# Designing a minibinder against apo-citrate lyase phosphoribosyl-dephospho-CoA transferase

The target is a bacterial enzyme, apo-citrate lyase phosphoribosyl-dephospho-CoA transferase, and the sequence used here may be just one domain of it.

Target sequence: MDNVSPALAANRPITLPELLTSREARSARQSDWLNRHQCSLISLTLVAPGPLKDSLLTRRIFVSAWRALTVLAQQQDWRVLAQEAFPLPTGCEGLMAVDLSAETVKDAALMLEMKHPLGRLWDIDVLDANGRILSRRDVGLAPRRCLLCNRPANLCGRERTHSVDQLLAQMELMLNAAITAP

The binder is a helical miniprotein of 67 residues.

Starting binder sequence: MESERSRFFRRALRALRRHAERFEASPELYGAAVDLVDAMEAGDEDRFYDLYDRALRIIRRAEAREQ

This is the structural model for those sequences.
């Protein structure tokens, strides 16, 4: 990830090849960090429907997640070996290398996601030192629910029950509510 | 087993990239690609192979319509 903060153009849709390249790059970064740090890794992304992956909305939601994770690590006195945010045109991503068991990190990250008003919009993955991703099922939790209905999110998305515009509007509403709460 | 799943994933990515060189991806194909990548990253092997087959079928149907 370059460290240059370019003057960002207006939001633009991401093509399929760009999305695929981005996901391969994400995997490569995770492997590189695991090899260098030999510890658990937090990989932060966002729930971002549709091809507009980088927007003011998603950037603000990402900052909320990144700040919350940083605060969590400080409050728990975690030994953080490295952390970096990647403001990519395919969406912001974050990595945090934590010298703690992956299970402990996952439990704390899930608690954070469940309790934070914006936590449903975050996608916090935890990898162990061997690169195994700990799933919600691995810790006994149910799948995520849709933002607009009470069905599992993956089923609702697969059936395209809600438009991209409806989902984005709900995310904006959640963000505005969180900002203006007393 | 990792090697086999990785080979299938690379094959799927190549098919998706070949399609995208000639056509704009439909919302259906775009969503299928995201689902497949998510299953690969989650290590959900059974779901991955089901999604692999689905993605290839969507590509074949889309390309047949463009002929």
């Amino acid at each position: 990830m370059d460290n240059v903060s370019p003057a960002l153009a207006a939001n633009r849709p991401i093509t399929l090849p760009e999305l695929l390249t981005s996901r391969e790059a994400r995997s490569a970064r995770q492997s590189d960090w695991l090899n260098r740090h030999q510890c658990s890794l937090i990989s932060l992304t966002l729930v971002a429907p549709g091809p507009l992956k980088d927007s003011l909305l998603t950037r603000r939601i990402f900052v909320s997640a990144w700040r919350a994770l940083t605060v969590l690590a400080q409050q728990q006195d975690w030994r953080v070996l490295a952390q970096e945010a990647f403001p990519l045109p395919t969406g912001c991503e974050g990595l945090m290398a934590v010298d703690l068991s992956a299970e402990t990190v996952k439990d704390a990250a899930l608690m954070l996601e469940m309790k934070h008003p914006l936590g449903r919009l975050w996608d916090i993955d935890v990898l162990d030192a061997n690169g195994r991703i700990l799933s919600r099922r691995d810790v006994g939790l149910a799948p995520r629910r849709c933002l607009l209905c009470n069905r599992p999110a993956n089923l609702c998305g697969r059936e395209r029950t809600h438009s991209v515009d409806q989902l984005l509007a709900q995310m904006e509403l959640m963000l505005n509510a969180a900002i203006t709460a007393p | 087993m990792e090697s086999e799943r990785s080979r299938f994933f690379r094959r799927a990515l190549r098919a998706l990239r070949r399609h995208a060189e000639r056509f704009e991806a439909s919302p259906e194909l775009y969503g299928a690609a995201v689902d497949l990548v998510d299953a690969m990253e989650a290590g959900d092997e059974d779901r991955f192979y089901d999604l692999y087959d689905r993605a290839l079928r969507i590509i074949r149907r889309a390309e047949a319509r463009e002929q």

The site includes a stretch of the target from Ile14 to Arg26, mostly helical, and the loop around Pro51. It also takes in the strand residues Asp123 and Asp125 and the region around Arg158 and Arg160.

Every structure and binding effect described here is computed, and none is measured. Each trial makes one substitution in the reference, meaning the best design so far. The first reference is the starting binder, which has no reliable predicted position on the target.

## Trial 1: R17I

If we swap in R17I, does the binder hold onto the target any differently? Yes, it is predicted to hold on less well.

Binder Arg17, in the first helix, trades a long, positive side chain for a branched, nonpolar one. Neither version settles convincingly on the target, so there are no contacts to explain the decline. The starting binder remains the reference.

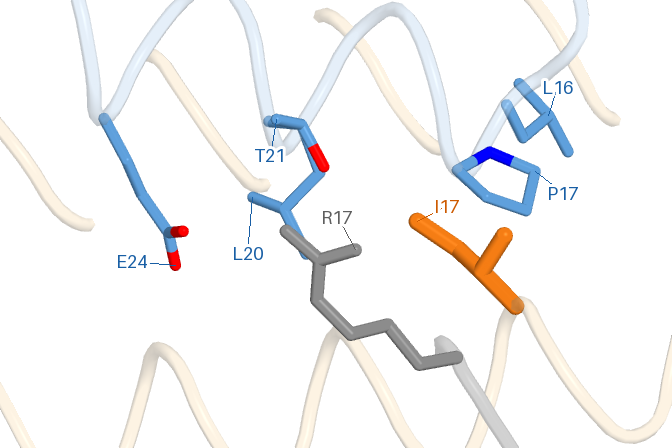
R17I is shown near target Leu20, Thr21 and Glu24, with the old side chain gray, the new one orange and the target's residues blue. Dashes in these pictures mark polar contacts in a single prediction; the text counts only contacts that most of the models share.

## Trial 2: R17L

Is R17L a gain or a loss for binding? Seemingly a loss, going by the prediction.

Leucine is nonpolar like isoleucine but branches farther from the backbone. The binder's placement is again uncertain both before and after, leaving the cause open. Arg17 stays.

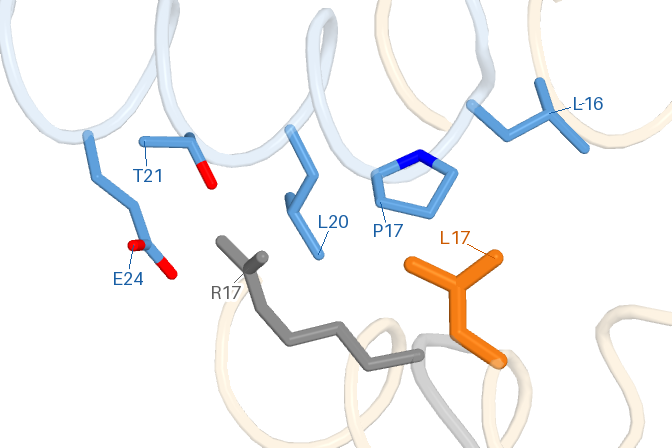
R17L is shown with target Leu16, Pro17, Leu20, Thr21 and Glu24.

## Trial 3: R47Q

Is R47Q expected to increase the binder's affinity for the target? Yes, a large increase is expected.

With arginine at position 47, in the third helix, the binder has no dependable placement. With glutamine it docks, and Gln47 both hydrogen-bonds to target Arg158 and rests against it. A plausible reading is that the original arginine brings positive charge too close to Arg158, while a neutral amide can accept a hydrogen bond from it. The R47Q design becomes the reference.

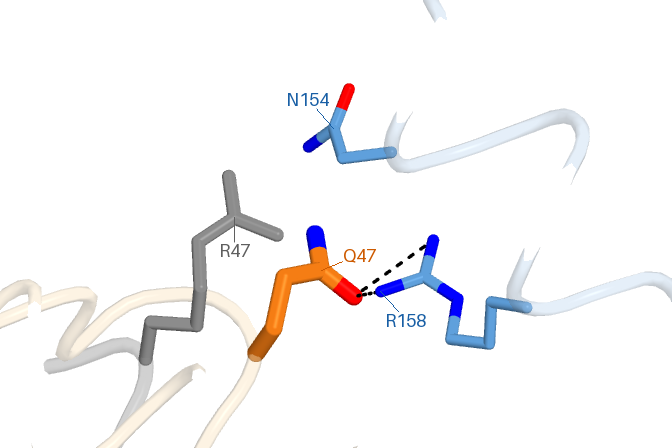
R47Q is shown beside target Asn154 and Arg158.

## Trial 4: R17Y

Would the binder bind better or worse after R17Y? Much worse, the prediction suggests.

In the docked reference, binder Arg17 does three jobs: it lies against target Leu20, hydrogen-bonds to Thr21 and forms a salt bridge with Glu24. With tyrosine, the whole binder loses its defined placement. A rigid, uncharged ring probably cannot stand in for a flexible chain with a positive tip. The reference is unchanged.

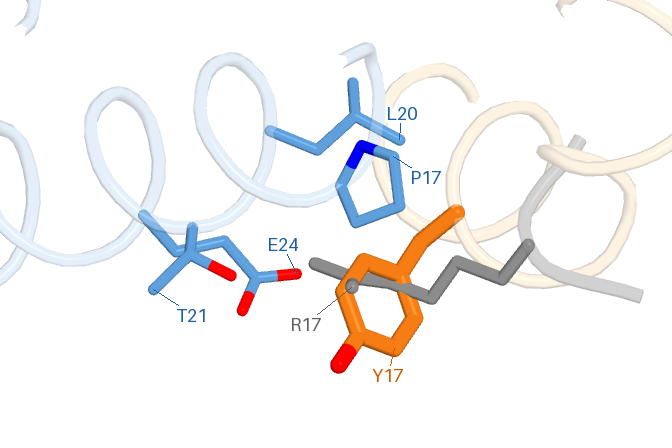
R17Y is shown with target Pro17, Leu20, Thr21 and Glu24.

## Trial 5: R17S

Does R17S cost us anything in binding? Yes, a great deal of predicted binding is lost.

Serine can form hydrogen bonds, but it is probably too short to reach arginine's partners, and it has no charge to offer target Glu24. The model can no longer position the binder with confidence, and Arg17 is kept.

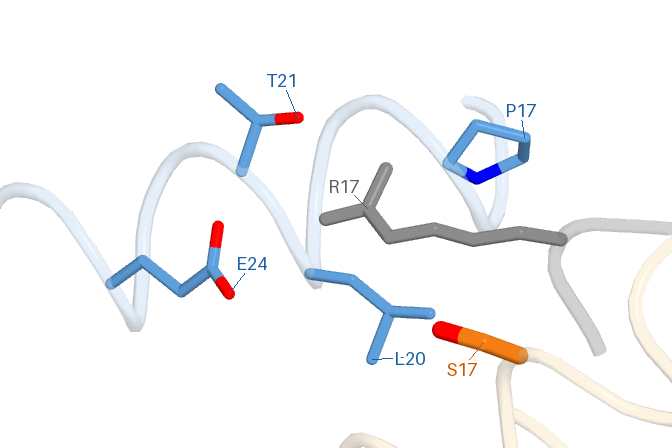
R17S is shown alongside target Pro17, Leu20, Thr21 and Glu24.

## Trial 6: G31M

Weaker or stronger: the binder with G31M? Far weaker, as modelled.

Binder Gly31, in the second helix, makes a backbone hydrogen bond to target Arg160. Methionine only grazes that arginine. Two other contacts also disappear: binder Leu29 against target Leu16, and the salt bridge from binder Asp38 to target Arg23. Having no side chain may be what lets Gly31 approach so closely, with added bulk disturbing the rest of the helix's fit. Glycine stays.

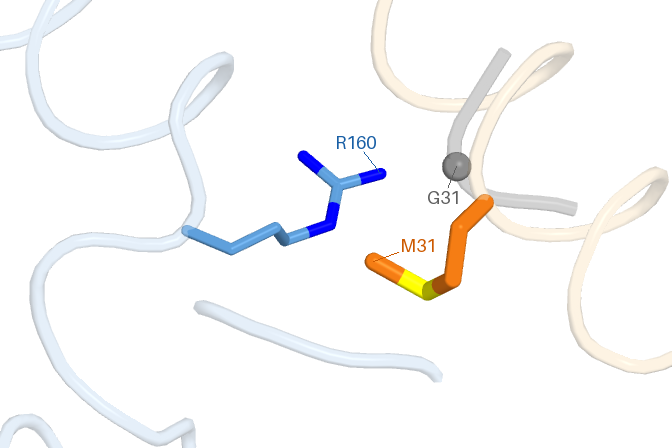
G31M is shown next to target Arg160.

## Trial 7: R17M

Does swapping in R17M change the binder's hold on the target? Yes, its predicted hold is much weaker.

Methionine resembles the nonpolar stem of arginine and keeps the contact with target Leu20, but the bonds to Thr21 and Glu24 are gone. The binder also shifts. Its Phe23, Glu24 and Ala33 now meet target Leu16, its Ala25 and Leu29 leave that residue, and its Gln47 loses the hydrogen bond to target Arg158.

Nonpolar contact alone seems insufficient at position 17, where the charged tip may help keep the whole binder aligned. The reference stands.

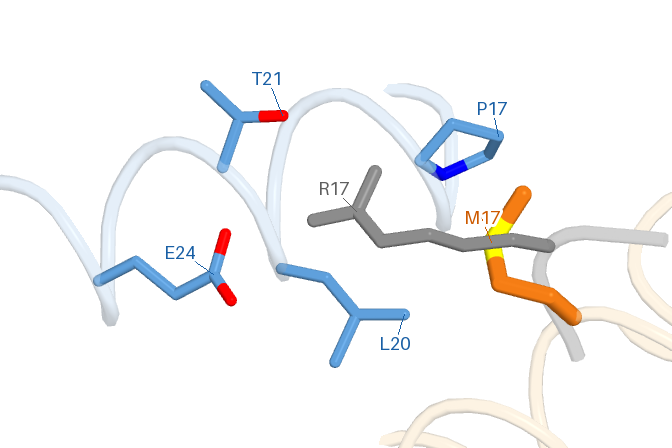
R17M is shown with target Pro17, Leu20, Thr21 and Glu24.

## Trial 8: L16V

Should we count L16V as a gain or a loss for binding? It is predicted to be a loss.

The binder's own Leu16, in the first helix, touches both Leu16 and Leu20 of the target. The shorter valine reaches only target Leu16. New contacts appear, from binder Ala33 to target Leu16 and from binder Arg54 to target Arg158, but they apparently do not compensate. Leucine's extra reach probably matters, and valine is also less suited to a helix. Leucine is retained.

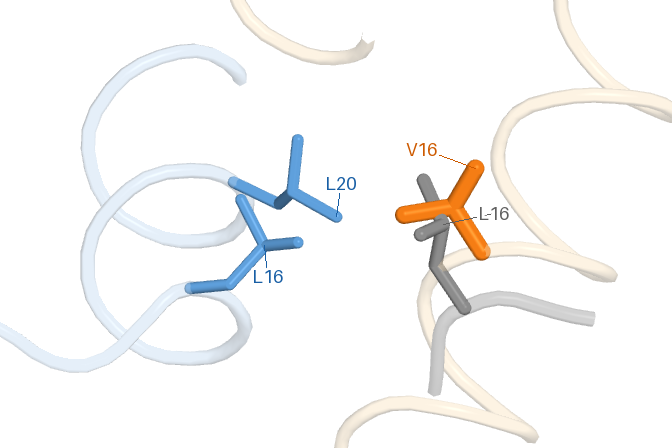
L16V is shown against target Leu16 and Leu20.

## Trial 9: R17V

Is R17V expected to raise affinity? No, a large decrease is expected.

Valine is short and has no polar group, so it cannot reproduce the bonds from binder Arg17 to target Thr21 and Glu24. The variant has no trustworthy docked position, which fits the idea that this spot needs both length and charge. Arg17 stays.

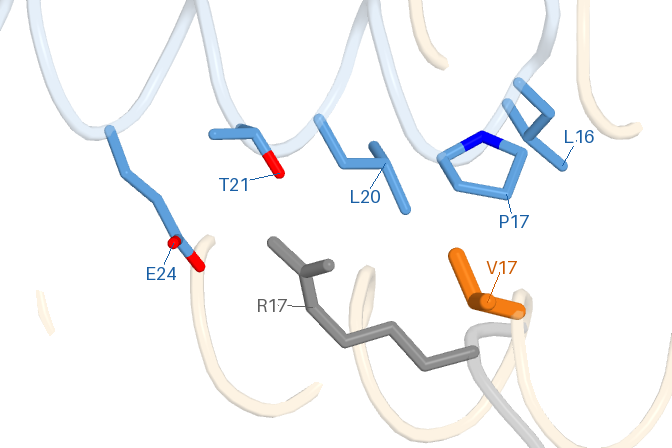
R17V is shown near target Leu16, Pro17, Leu20, Thr21 and Glu24.

## Trial 10: Y30F

Would the binder bind better or worse after Y30F? Much better, according to the prediction.

Binder Tyr30, in the second helix, nestles among target Ile14, Thr15, Leu16, Leu19 and Pro51, and hydrogen-bonds to the backbone of Ile14. Phenylalanine gives up that bond but keeps the packing against all of these residues. Nearby, binder Val34 gains a contact with target Leu19.

A hydrogen bond does not always repay the cost of taking a polar group out of water. Removing the hydroxyl may also let the ring and its helix sit more snugly in this largely nonpolar pocket. Y30F joins R47Q in the new reference.

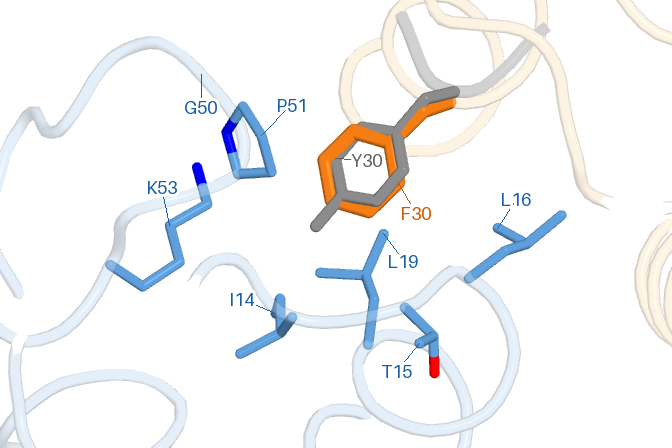
Y30F is shown among target Ile14, Thr15, Leu16, Leu19 and Pro51.

## Trial 11: E41W

Does E41W cost us any binding? Yes, the predicted cost is large.

Binder Glu41, in the second helix, forms salt bridges with target Arg23 and Arg26. Tryptophan loses both and leans on target Ser27 instead. This positive patch appears to need an opposite charge more than a large aromatic surface. Glu41 is kept.

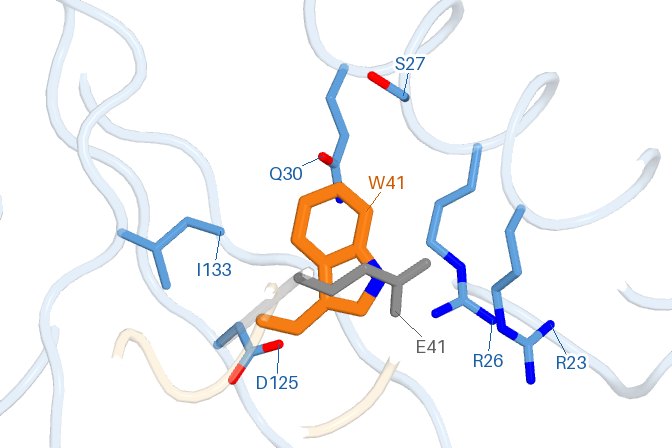
E41W is shown with target Arg23, Arg26 and Ser27.

## Trial 12: R17S

Weaker or stronger: R17S, this time in the binder carrying Phe30? Much weaker in the prediction.

The binder stays docked here, but Ser17 only brushes target Leu20 and makes neither of arginine's bonds to Thr21 and Glu24. Binder Ala25 and Leu29 come away from target Leu16. Binder Phe23 meets that leucine instead, while binder Glu24 bonds to its backbone and touches target Thr15.

This resembles the rearrangement with R17M and again suggests that Arg17 steadies contacts beyond its own. The reference does not change.

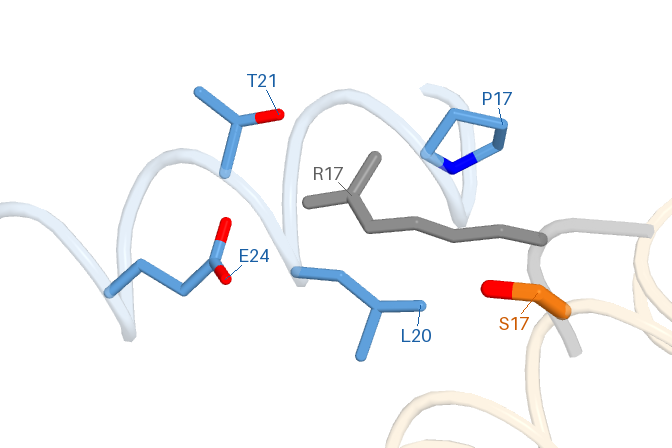
R17S in the Phe30 binder is shown with target Pro17, Leu20, Thr21 and Glu24.

## Trial 13: L29V

If we swap in L29V, does the binder hold on any differently? Yes, it is predicted to lose much of its hold.

Binder Leu29, in the second helix, rests on target Leu16, whereas valine makes no lasting contact with the target. The first helix is affected too. Binder Leu16 leaves target Leu16, and binder Arg17 loses its contacts with target Leu20 and Thr21. Binder Phe9 and Leu13 now touch target Glu24, and Phe9 also reaches Ser27.

Shortening one side chain seems to loosen the whole cluster around target Leu16. Leu29 stays.

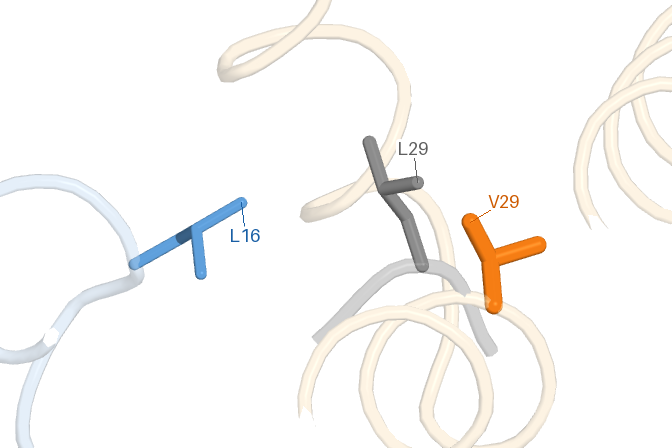
L29V is shown beside target Leu16.

## Trial 14: A25W

Is A25W a gain or a loss for binding? By the prediction, a large loss.

Binder Ala25 lies in the loop between the first two helices and touches target Leu16. With tryptophan there, no reliable complex emerges. Although tryptophan offers more nonpolar surface, a spot that alanine already reaches probably has no room for it. Alanine is retained.

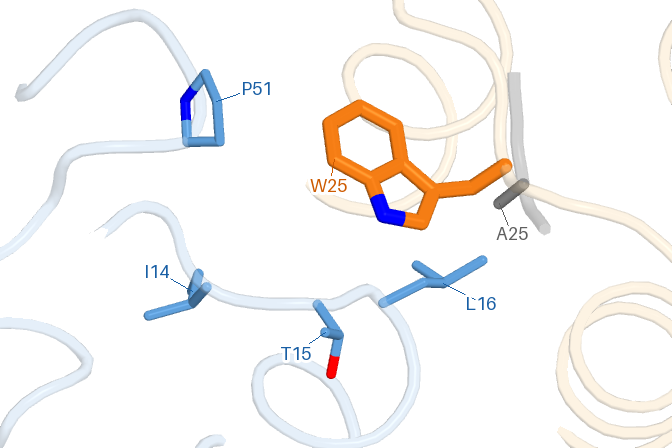
A25W is shown with target Ile14, Thr15, Leu16 and Pro51.

## Trial 15: A42K

Is A42K expected to increase affinity? Yes, an increase is expected.

Binder Ala42, in the second helix, has no consistent contact with the target. Lysine reaches across to form salt bridges with target Asp123 and Asp125. Its length and positive charge suit this acidic pair, and the gain probably comes from adding these interactions where there are none to sacrifice. A42K is carried forward with R47Q and Y30F.

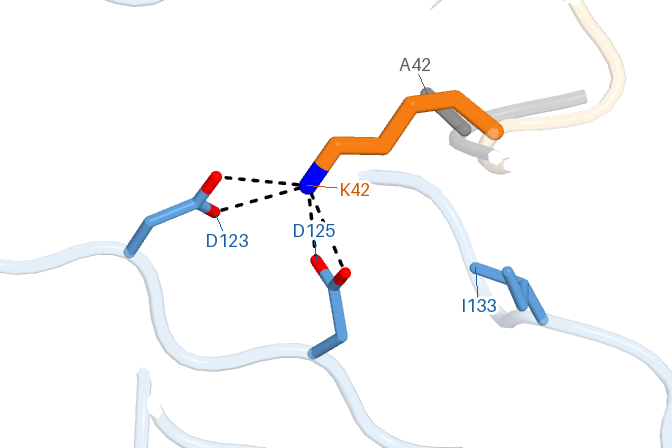
A42K is shown with target Asp123, Asp125 and Ile133.

## Trial 16: F30D

Would the binder bind better or worse after F30D? Far worse, as computed.

Binder Phe30 fills the pocket formed by target Ile14, Thr15, Leu16, Leu19 and Pro51. With aspartate, the binder's position becomes uncertain. The likely reason is twofold: the ring's packing is removed, and a charge is offered to mostly nonpolar surroundings. Phe30 stays.

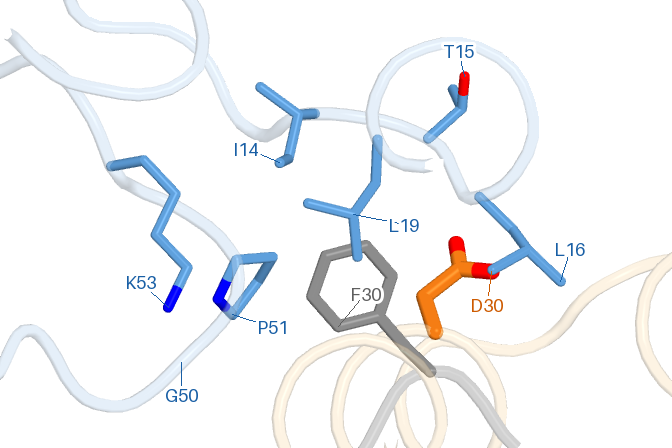
F30D is shown among target Ile14, Thr15, Leu16, Leu19 and Pro51.

## Trial 17: F30W

Does F30W cost us anything? Yes, predicted binding drops.

Tryptophan keeps phenylalanine's contacts with target Ile14, Thr15, Leu16 and Pro51 but misses Leu19. Binder Leu16 and Ala25 both leave target Leu16, and binder Arg17 loses its hydrogen bond to target Thr21. As with L29V, binder Phe9 and Leu13 move onto target Glu24, with Phe9 also touching Ser27.

The pocket seems to accept aromatic rings, but the larger one may push the binder out of alignment. The reference keeps Phe30.

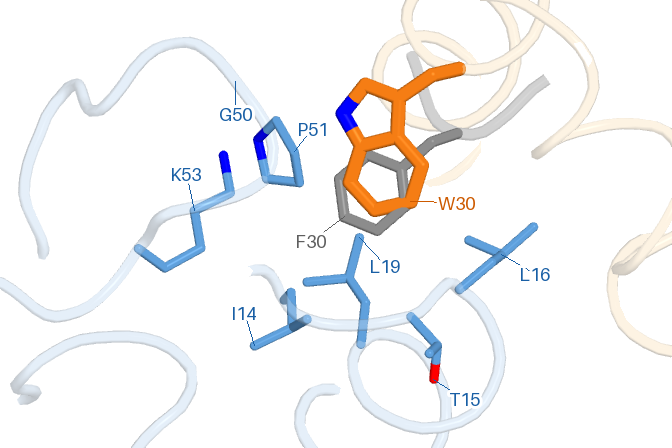
F30W is shown with target Ile14, Thr15, Leu16, Leu19 and Pro51.

## The resulting design

The best design overall carries R47Q, Y30F and A42K. It is predicted to bind far better than the starting binder, and its interface is modelled with confidence.

Final binder sequence: MESERSRFFRRALRALRRHAERFEASPELFGAAVDLVDAMEKGDEDQFYDLYDRALRIIRRAEAREQ

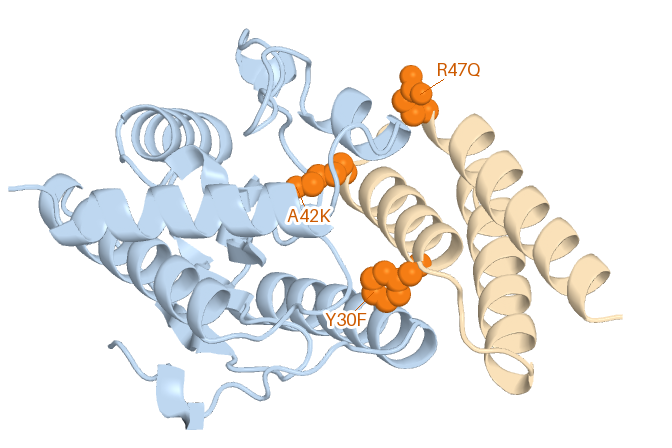
The final complex is shown with the target pale blue, the binder pale orange and the side chains that differ from the start as orange spheres.

## What this target wants from a binder

The predictions favor a closely fitted nonpolar core around target Leu16, Leu19 and Leu20. At binder position 30, phenylalanine does better than tyrosine, tryptophan or aspartate. Leucine outperforms valine at binder positions 16 and 29, and the small residues Ala25 and Gly31 outperform the bulky replacements tried. Binder Leu13, Ala20 and Val34 add to the modelled packing, though they are not varied here.

Around that core, the predictions favor side chains that complement the target's charges. Binder Arg17, which spans target Leu20, Thr21 and Glu24, beats every replacement tried. Binder Glu41 pairs with target Arg23 and Arg26, Lys42 with target Asp123 and Asp125, and neutral Gln47 with target Arg158. The untested binder residues Asp35 and Asp38 form further salt bridges, to target Arg160 and Arg23 respectively.

On this computed evidence, avoid a positive charge facing target Arg158, a polar or oversized side chain at binder position 30, and added bulk at positions 25 and 31. Avoid also shortening the core leucines, or trading the salt bridges of binder Arg17 and Glu41 for nonpolar surface.